# Nanobody design against PRTRC system protein C

The target is PRTRC system protein C from Chloroflexota, or possibly one domain of it.

Target sequence: MTTQEARYTRRVFKYGDKTFPDPGAEYTAEQVLQHLRQFLPELGHAKTEEKTLDDGTLEITFSKQVTRKGSL

Starting nanobody, numbered sequentially along the chain: QVQLQESGGGLVQAGGSLRLSCAASGRTSSILIVGWFRKAPGKEREFVAAIDLRDGSTYYADSVKGRFAFSRDNAKNTVYLQMNSLKPEDTAVYYCVAFAFIESSSGSPKPTLYWGQGTQVTVSS

Here is the predicted structure of the unmutated complex.
């Protein structure tokens, strides 16, 4: 396989309604989160969830830790 | 490819107010988040506040919550930090920081931080 990105899984990064571009394979999801948490302090203890979409895209969702009791 | 120019620092009495400005130039459409950090002598640099330029969400450190507030002028690519009820503990060099994903013509947009040169805020008792 000689095409560029042949081994590179396309990723999208999400937090709530916000989306962020994939900065490339050298950035792990944790590194993306660490950049974001500098400016979004609610992500200090964020969870990372991964989901593979039908087209092979890896959807990475950051969510803040749930501290509420019950539904709102 | 993004330049930030802070202004509005100075000397103010405790309880007073200042408004910091951060004017962005260059590839400003690539900026997603603008924030302020501060560095006081003998202390580590600390997060103060940030605004997400896409939806206007604001974030504040607990130490400034209720006293500091963002506003912005999109036509001028400028954000403002209104600092009220200033305390001597707020004395620091304040840095504007932009978090951008800089697109190249052929590559993935890269997360990039751009820092201003800082503006001194001094709060006297």
């Amino acid at each position: 396989m000689t095409t560029q990105e042949a081994r590179y899984t396309r990723r999208v990064f999400k937090y709530g309604d916000k989306t962020f571009p994939d900065p490339g394979a050298e950035y792990t999801a944790e590194q993306v989160l660490q950049h974001l948490r500098q400016f979004l302090p609610e992500l200090g203890h964020a969870k990372t969830e991964e989901k593979t979409l039908d087209d092979g895209t890896l959807e990475i969702t950051f969510s803040k830790q749930v501290t509420r009791k019950g539904s709102l | 490819q993004v330049q930030l120019q802070e202004s509005g620092g100075g000397l103010v009495q405790a309880g007073g107010s200042l408004r910091l400005s951060c004017a962005a130039s260059g590839r400003t459409s690539s900026i997603l988040i603008v924030g302020w950090f501060r560095k006081a002598p003998g202390k580590e640099r600390e997060f103060v506040a940030a605004i997400d330029l896409r939806d206007g969400s604001t974030y504040y450190a607990d130490s400034v919550k209720g006293r500091f507030a963002f506003s912005r002028d999109n036509a001028k690519n400028t954000v403002y930090l209104q600092m009220n009820s200033l305390k001597p503990e707020d004395t620091a060099v304040y840095y504007c920081v932009a978090f951008a994903f800089i697109e190249s013509s052929s590559g993935s947009p890269k997360p990039t931080l751009y820092w201003g040169q800082g503006t001194q805020v001094t709060v006297s008792s």

All structures and outcomes here are computed by a structure prediction model, and real binding may differ.

## Across the binder's three loops

What happens when the binder takes Asp55→Leu in CDR2 and Phe99→Asn in CDR3? The starting design, which is the first running best, has no reliably modelled position on the target, so neither original residue has known contacts.

Prediction: The mutant underperforms the running best in silico, and its placement is also uncertain. It gives up a negative charge and an aromatic ring together, so the cost cannot be assigned to either.

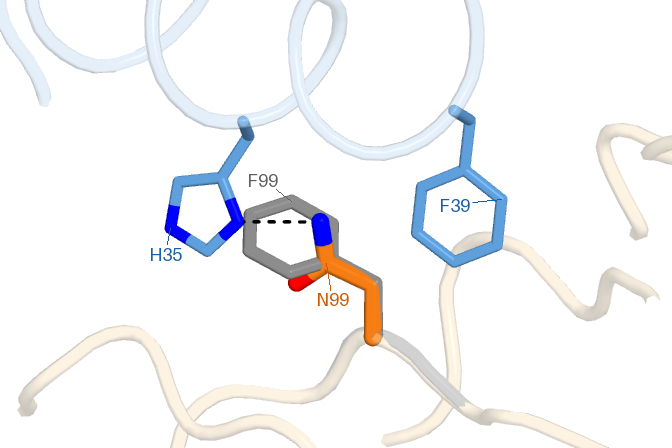
Phe99→Asn with the target's His35 and Phe39; in close-ups the old side chain is gray, the new one orange and target residues blue. The close-ups each come from a single predicted structure, whose polar contacts are dashed; some don't hold up in repeat predictions, and the text doesn't count them.

Can a small, branched side chain stand in for a CDR3 ring, as in Phe101→Val? The ring's partners are unknown.

Prediction: In silico, valine underperforms phenylalanine. No dependable pose emerges, though the loss of hydrophobic surface is a plausible cause.

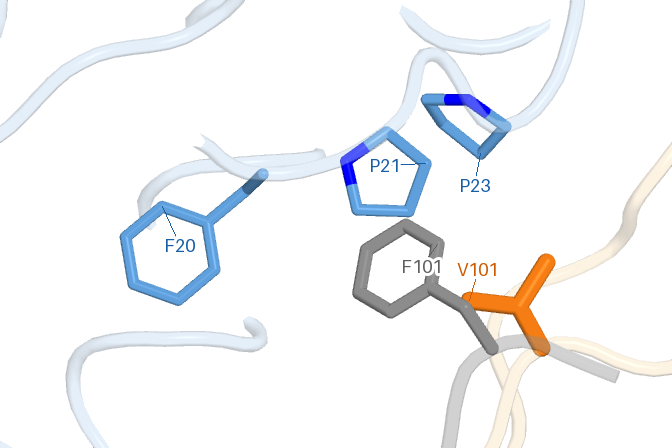
Phe101→Val with the target's Phe20, Pro21 and Pro23.

What about Phe101→Tyr together with Leu32→Gly in CDR1, neither position having an established contact?

Prediction: This pair underperforms in silico and leaves the docking unresolved. Tyrosine keeps the ring and adds a hydroxyl, while glycine removes a side chain and loosens the backbone. Either could be responsible.

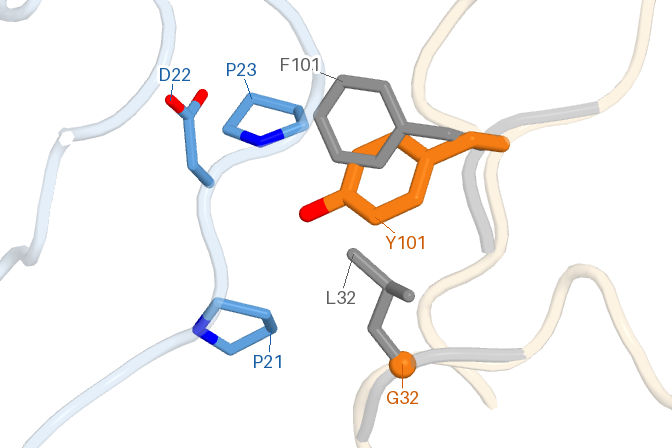
Phe101→Tyr and Leu32→Gly with the target's Pro21, Asp22 and Pro23.

How does Arg54→Leu fare, putting a hydrophobic group in CDR2 where a charged one has no known partner?

Prediction: The mutant underperforms in silico. Leucine cannot donate side-chain hydrogen bonds as arginine can, but without a trustworthy pose that explanation is a guess.

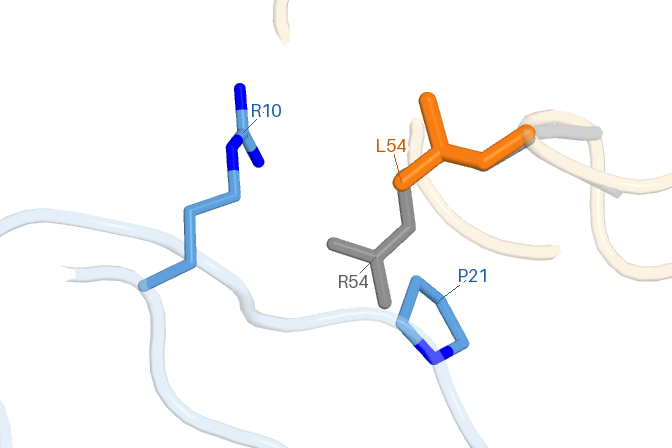
Arg54→Leu with the target's Arg10 and Pro21.

Does Tyr59→Asn matter? It replaces a CDR2 ring, whose contacts are undetermined, with a short amide.

Prediction: The mutant roughly matches the running best in silico and is not kept. With both complexes uncertain, this says only that the ring offers no clear advantage at this stage.

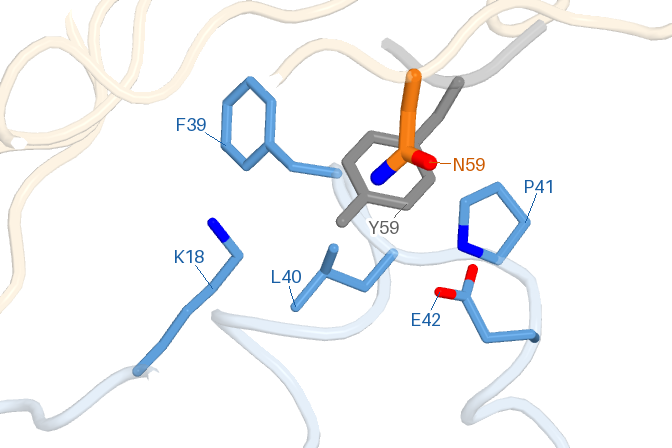
Tyr59→Asn with the target's Lys18, Leu40, Pro41 and Glu42.

What if the CDR3 ring, still without assigned partners, gives way to something small and polar in Phe101→Ser?

Prediction: Serine underperforms in silico, with no settled placement. Like the valine result, this suggests that the position benefits from a large nonpolar group.

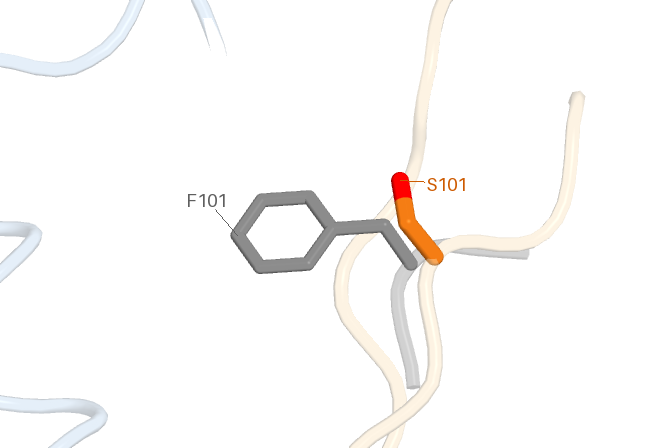
Phe101→Ser, with no target residue close enough to be drawn.

What does a single added methyl group do in Gly35→Ala, at a CDR1 position with no known contact?

Prediction: Performance in silico is essentially unchanged, and glycine stays. The methyl appears to be tolerated, but the binder's position remains unclear.

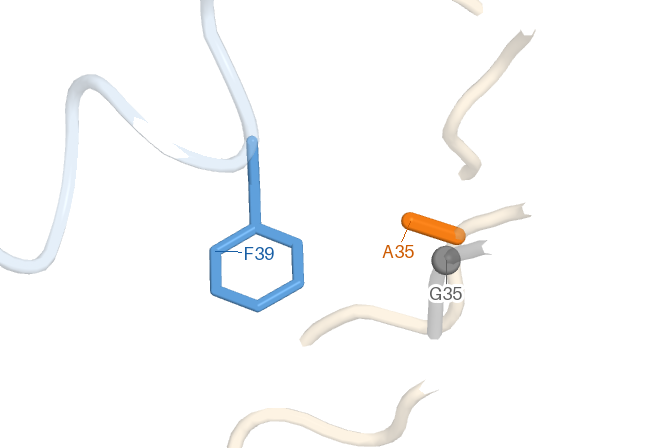
Gly35→Ala with the target's Phe39.

Is Phe101→Leu, which keeps much of the hydrophobic bulk, a fair exchange for a ring whose contacts are unresolved?

Prediction: Leucine also underperforms in silico, again without a firm pose. Hydrophobicity alone seems insufficient, so the ring's size or flat shape may matter.

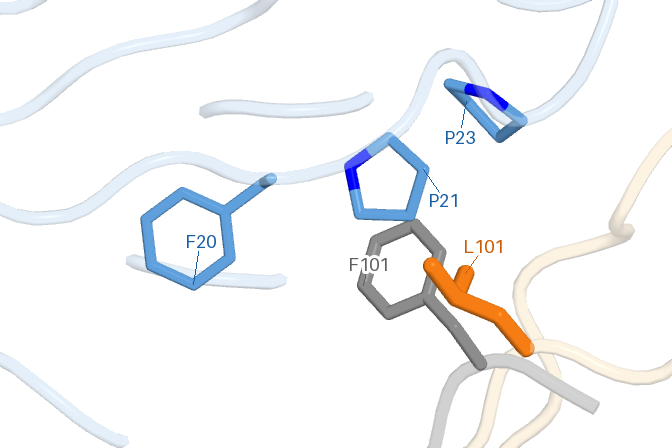
Phe101→Leu with the target's Phe20, Pro21 and Pro23.

How do two branched side chains do in CDR3, with Phe101→Ile and Lys110→Val? Neither original residue can yet be placed against the target.

Prediction: The double mutant underperforms in silico, and its docking is uncertain. That fits the other replacements of Phe101, although losing lysine's charge and reach could contribute.

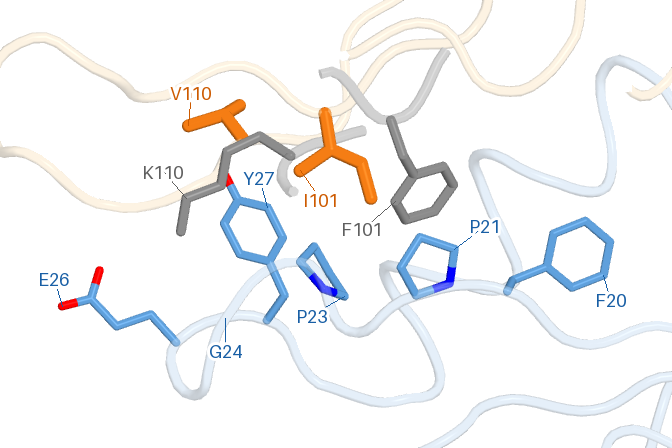
Phe101→Ile and Lys110→Val with the target's Phe20, Pro21, Pro23 and Tyr27.

What follows from Ile33→Thr in CDR1, which keeps the branching but adds polarity at a site with unknown partners?

Prediction: Threonine underperforms isoleucine in silico. There are no reliable contacts to explain this, but the position may prefer a larger, nonpolar side chain.

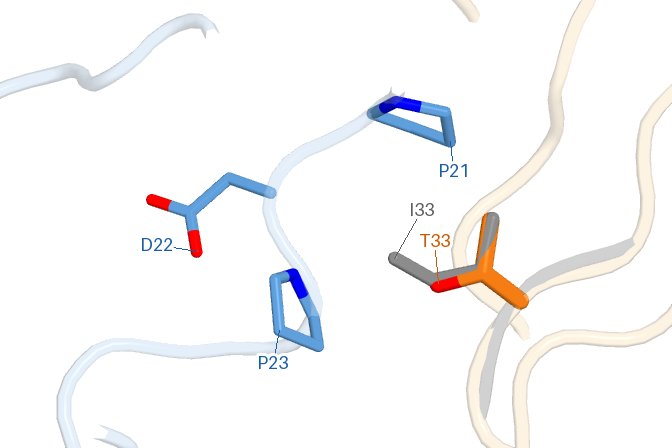
Ile33→Thr with the target's Pro21, Asp22 and Pro23.

What does Pro111→Gly do, making CDR3 more flexible at a residue with no defined contact?

Prediction: In silico the mutant underperforms, and the complex stays ill defined. Proline restricts the backbone and offers a nonpolar ring, and losing either property could hurt.

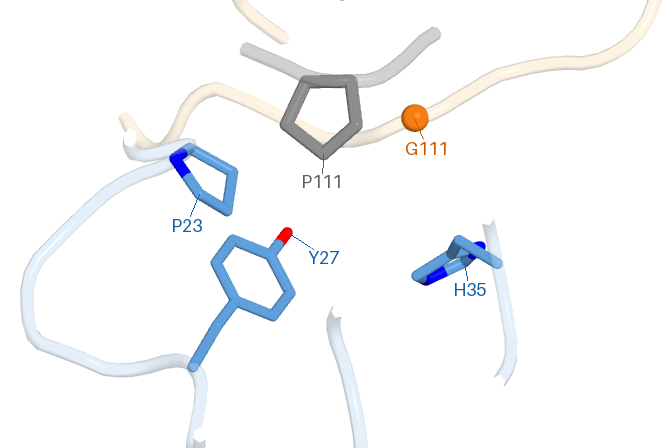
Pro111→Gly with the target's Pro23, Tyr27 and His35.

Does shape alone count in Ile33→Leu, which swaps the CDR1 residue, its partners still unknown, for an isomer?

Prediction: The two perform about equally in silico, so isoleucine is retained. The pose is still doubtful, but moving the branch at constant size and hydrophobicity seems to matter little.

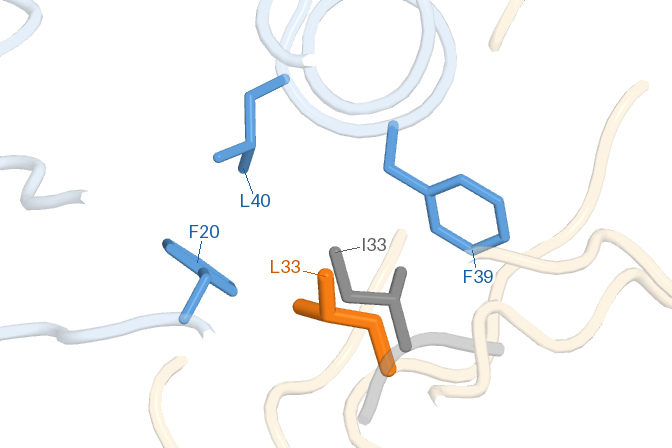
Ile33→Leu with the target's Phe20, Phe39 and Leu40.

And what of Ile33→Phe, which puts an aromatic ring at that same unplaced position?

Prediction: This mutant outperforms the starting design in silico and becomes the running best. The model now places the binder with confidence, with its Phe33 against the target's Phe20, Phe39 and Leu40. A broad ring probably fills this hydrophobic patch more fully than isoleucine or leucine, while threonine would be both too small and too polar.

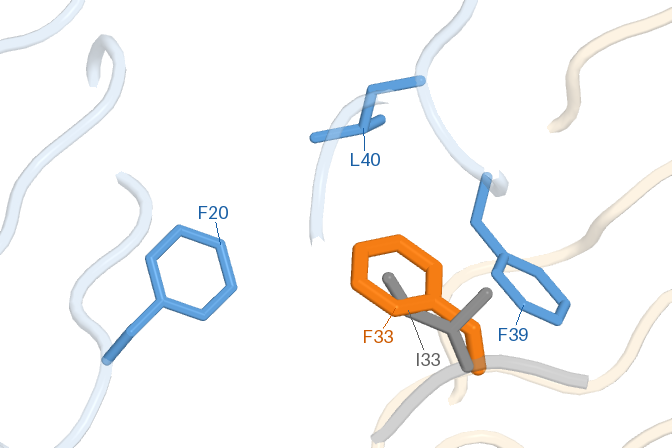
Ile33→Phe with the target's Phe20, Phe39 and Leu40.

## CDR3 beside the target's Pro23

With Phe33 in place, what is the effect of Ser108→Gly? The binder's serine rests against the target's Pro23.

Prediction: The mutant is level with the running best in silico and is not adopted. Glycine only grazes the target's Asp22 and Pro23, which suggests that the serine side chain contributes little.

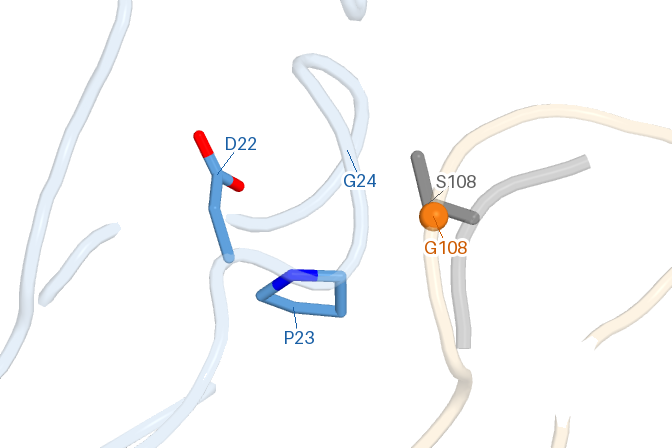
Ser108→Gly with the target's Asp22, Pro23 and Gly24.

## Around the target's Lys18 and Glu42

How does a smaller, more polar ring do in Tyr59→His? In the running best, the binder's tyrosine lies against the target's Leu40 and Glu42.

Prediction: There is no clear change in silico, and tyrosine stays. Histidine keeps the contact with Leu40 but loses the one with Glu42. Elsewhere, the binder's Ala50 meets the target's Phe39, and the binder's Ser57 gains a hydrogen bond to the target's Lys18. These gains and losses may offset one another.

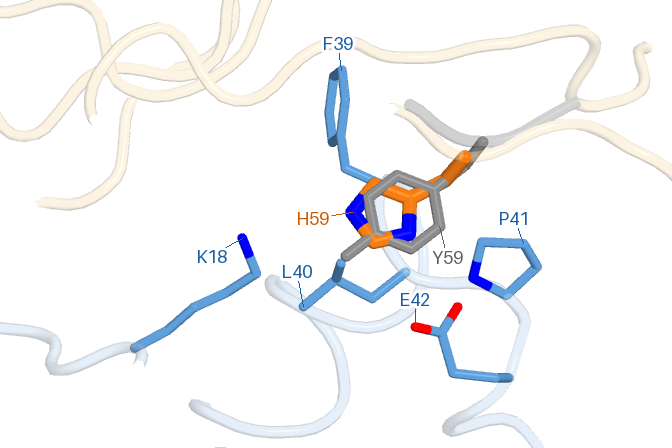
Tyr59→His with the target's Lys18, Leu40, Pro41 and Glu42.

What if Tyr59→Arg brings a long, positively charged side chain to that same contact with the target's Leu40 and Glu42?

Prediction: Arginine outperforms tyrosine in silico and is carried forward. It runs along the target's Leu40, Pro41 and Glu42 and forms a salt bridge with Glu42. It also comes near the target's Lys18, a like charge, but the bridge apparently outweighs any repulsion. Tyrosine, asparagine and a mostly uncharged histidine cannot offer that pairing, which may explain why they behave alike.

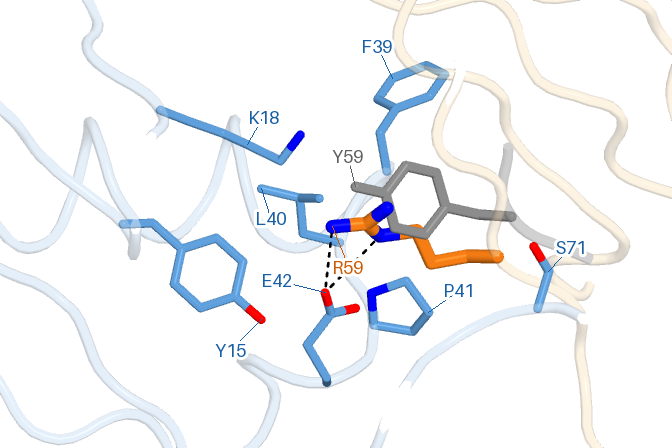
Tyr59→Arg with the target's Lys18, Leu40, Pro41 and Glu42.

How much does Asp52→Asn change, keeping the shape of this CDR2 residue while removing its charge? The binder's aspartate forms a salt bridge with the target's Lys18.

Prediction: The mutant underperforms in silico by a wide margin, and the model can no longer place it reliably. Because the two side chains are so similar in size, the charge is the likely key. It may both anchor the target's Lys18 and ease that residue's closeness to the binder's Arg59.

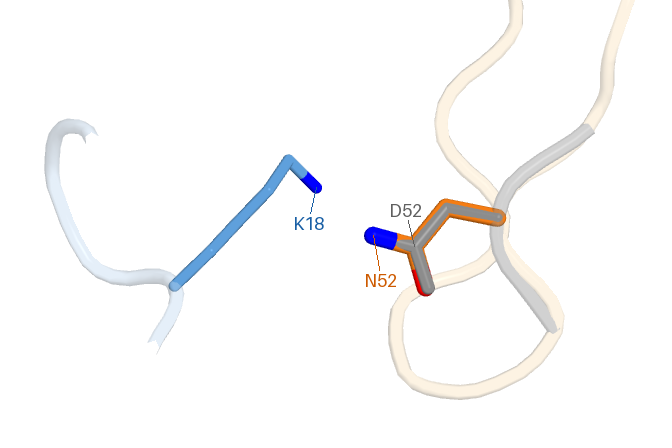
Asp52→Asn with the target's Lys18.

## Around the target's Phe20 and Phe39

What comes of Val34→Pro in CDR1 combined with the reversal Arg59→Tyr? The binder's valine just brushes the target's Phe39, while its arginine contacts the target's Leu40 and Pro41 and pairs with Glu42, close to Lys18.

Prediction: In silico this mutant severely underperforms the running best, and the defined pose disappears. Giving up the salt bridge probably costs something, but the earlier design with Phe33 and Tyr59 docked confidently and differs from this one only at position 34. That points to proline, which may distort the backbone next to Phe33.

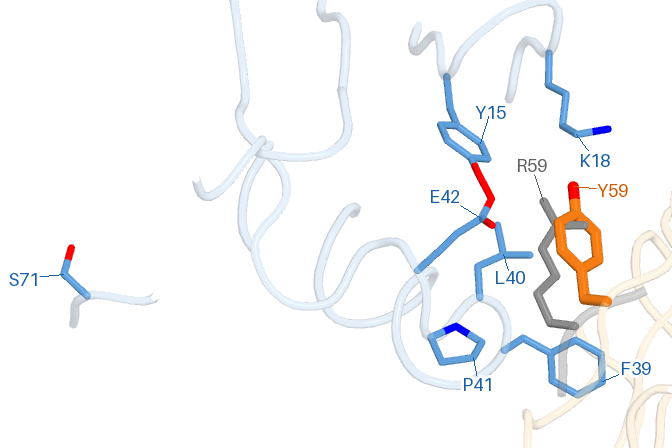
Arg59→Tyr with the target's Lys18, Leu40, Pro41 and Glu42.

What happens when CDR1 gains a ring and CDR3 loses one, through Leu32→Tyr and Phe99→Leu? The binder's Leu32 touches the target's Phe20, and its Phe99 sits against the target's His35, Leu36 and Phe39.

Prediction: The pair outperforms the running best in silico, and both substitutions are kept. Tyr32 extends across the target's Phe20 and Pro21. Leu99 holds on to the target's His35 and Phe39 but loses Leu36, and the binder's framework Phe37 loses contact with Phe39. Tyrosine's wider coverage could help, or leucine could fit more comfortably beside the helix, but neither was tried alone.

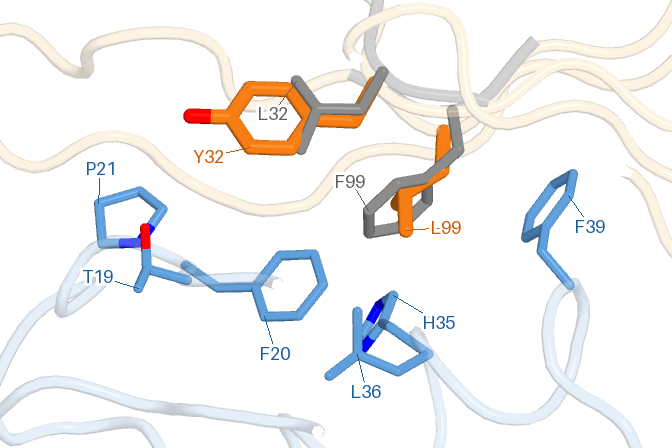
Leu32→Tyr and Phe99→Leu with the target's Phe20, Pro21, His35, Leu36 and Phe39.

## The whole interface

The best design overall carries Leu32→Tyr, Ile33→Phe, Tyr59→Arg and Phe99→Leu. It far outperforms the starting nanobody in silico, with a confidently modelled interface.

Final sequence: QVQLQESGGGLVQAGGSLRLSCAASGRTSSIYFVGWFRKAPGKEREFVAAIDLRDGSTRYADSVKGRFAFSRDNAKNTVYLQMNSLKPEDTAVYYCVALAFIESSSGSPKPTLYWGQGTQVTVSS

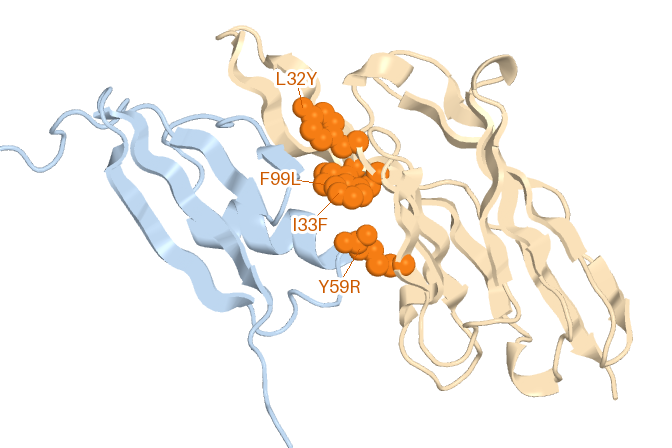
The final complex, with the target pale blue, the binder pale orange and side chains that differ from the start as orange spheres.

So what does this target want from a binder? The predictions favor broad hydrophobic coverage of its Phe20, Phe39 and Leu40, with an aromatic ring at binder position 33. The binder's Phe47, Ala50, Val97, Leu99 and Leu113 complete the surroundings of the target's Phe39. The binder's Tyr32 and Phe101 cover the target's Phe20 and Pro21, which may explain why every mutant lacking Phe101 underperformed. Nearby, the binder's Pro111 meets the target's Pro23, Tyr27 and His35.

Beside this patch, the predictions favor matched charges. Binder position 52 calls for a negative charge facing the target's Lys18, which also pairs with the binder's Asp55 and forms a hydrogen bond with its Ser57. Position 59 does best with a long, positive side chain reaching the target's Glu42. The binder's Arg54 adds a hydrogen bond to the backbone of the target's Thr19.

The predictions argue against neutralizing the binder's Asp52, placing proline at 34, using a small polar residue at 33, removing the ring at 101, or replacing Arg54 with leucine or Pro111 with glycine. Binder positions 35 and 108 appear to tolerate the small changes tried there.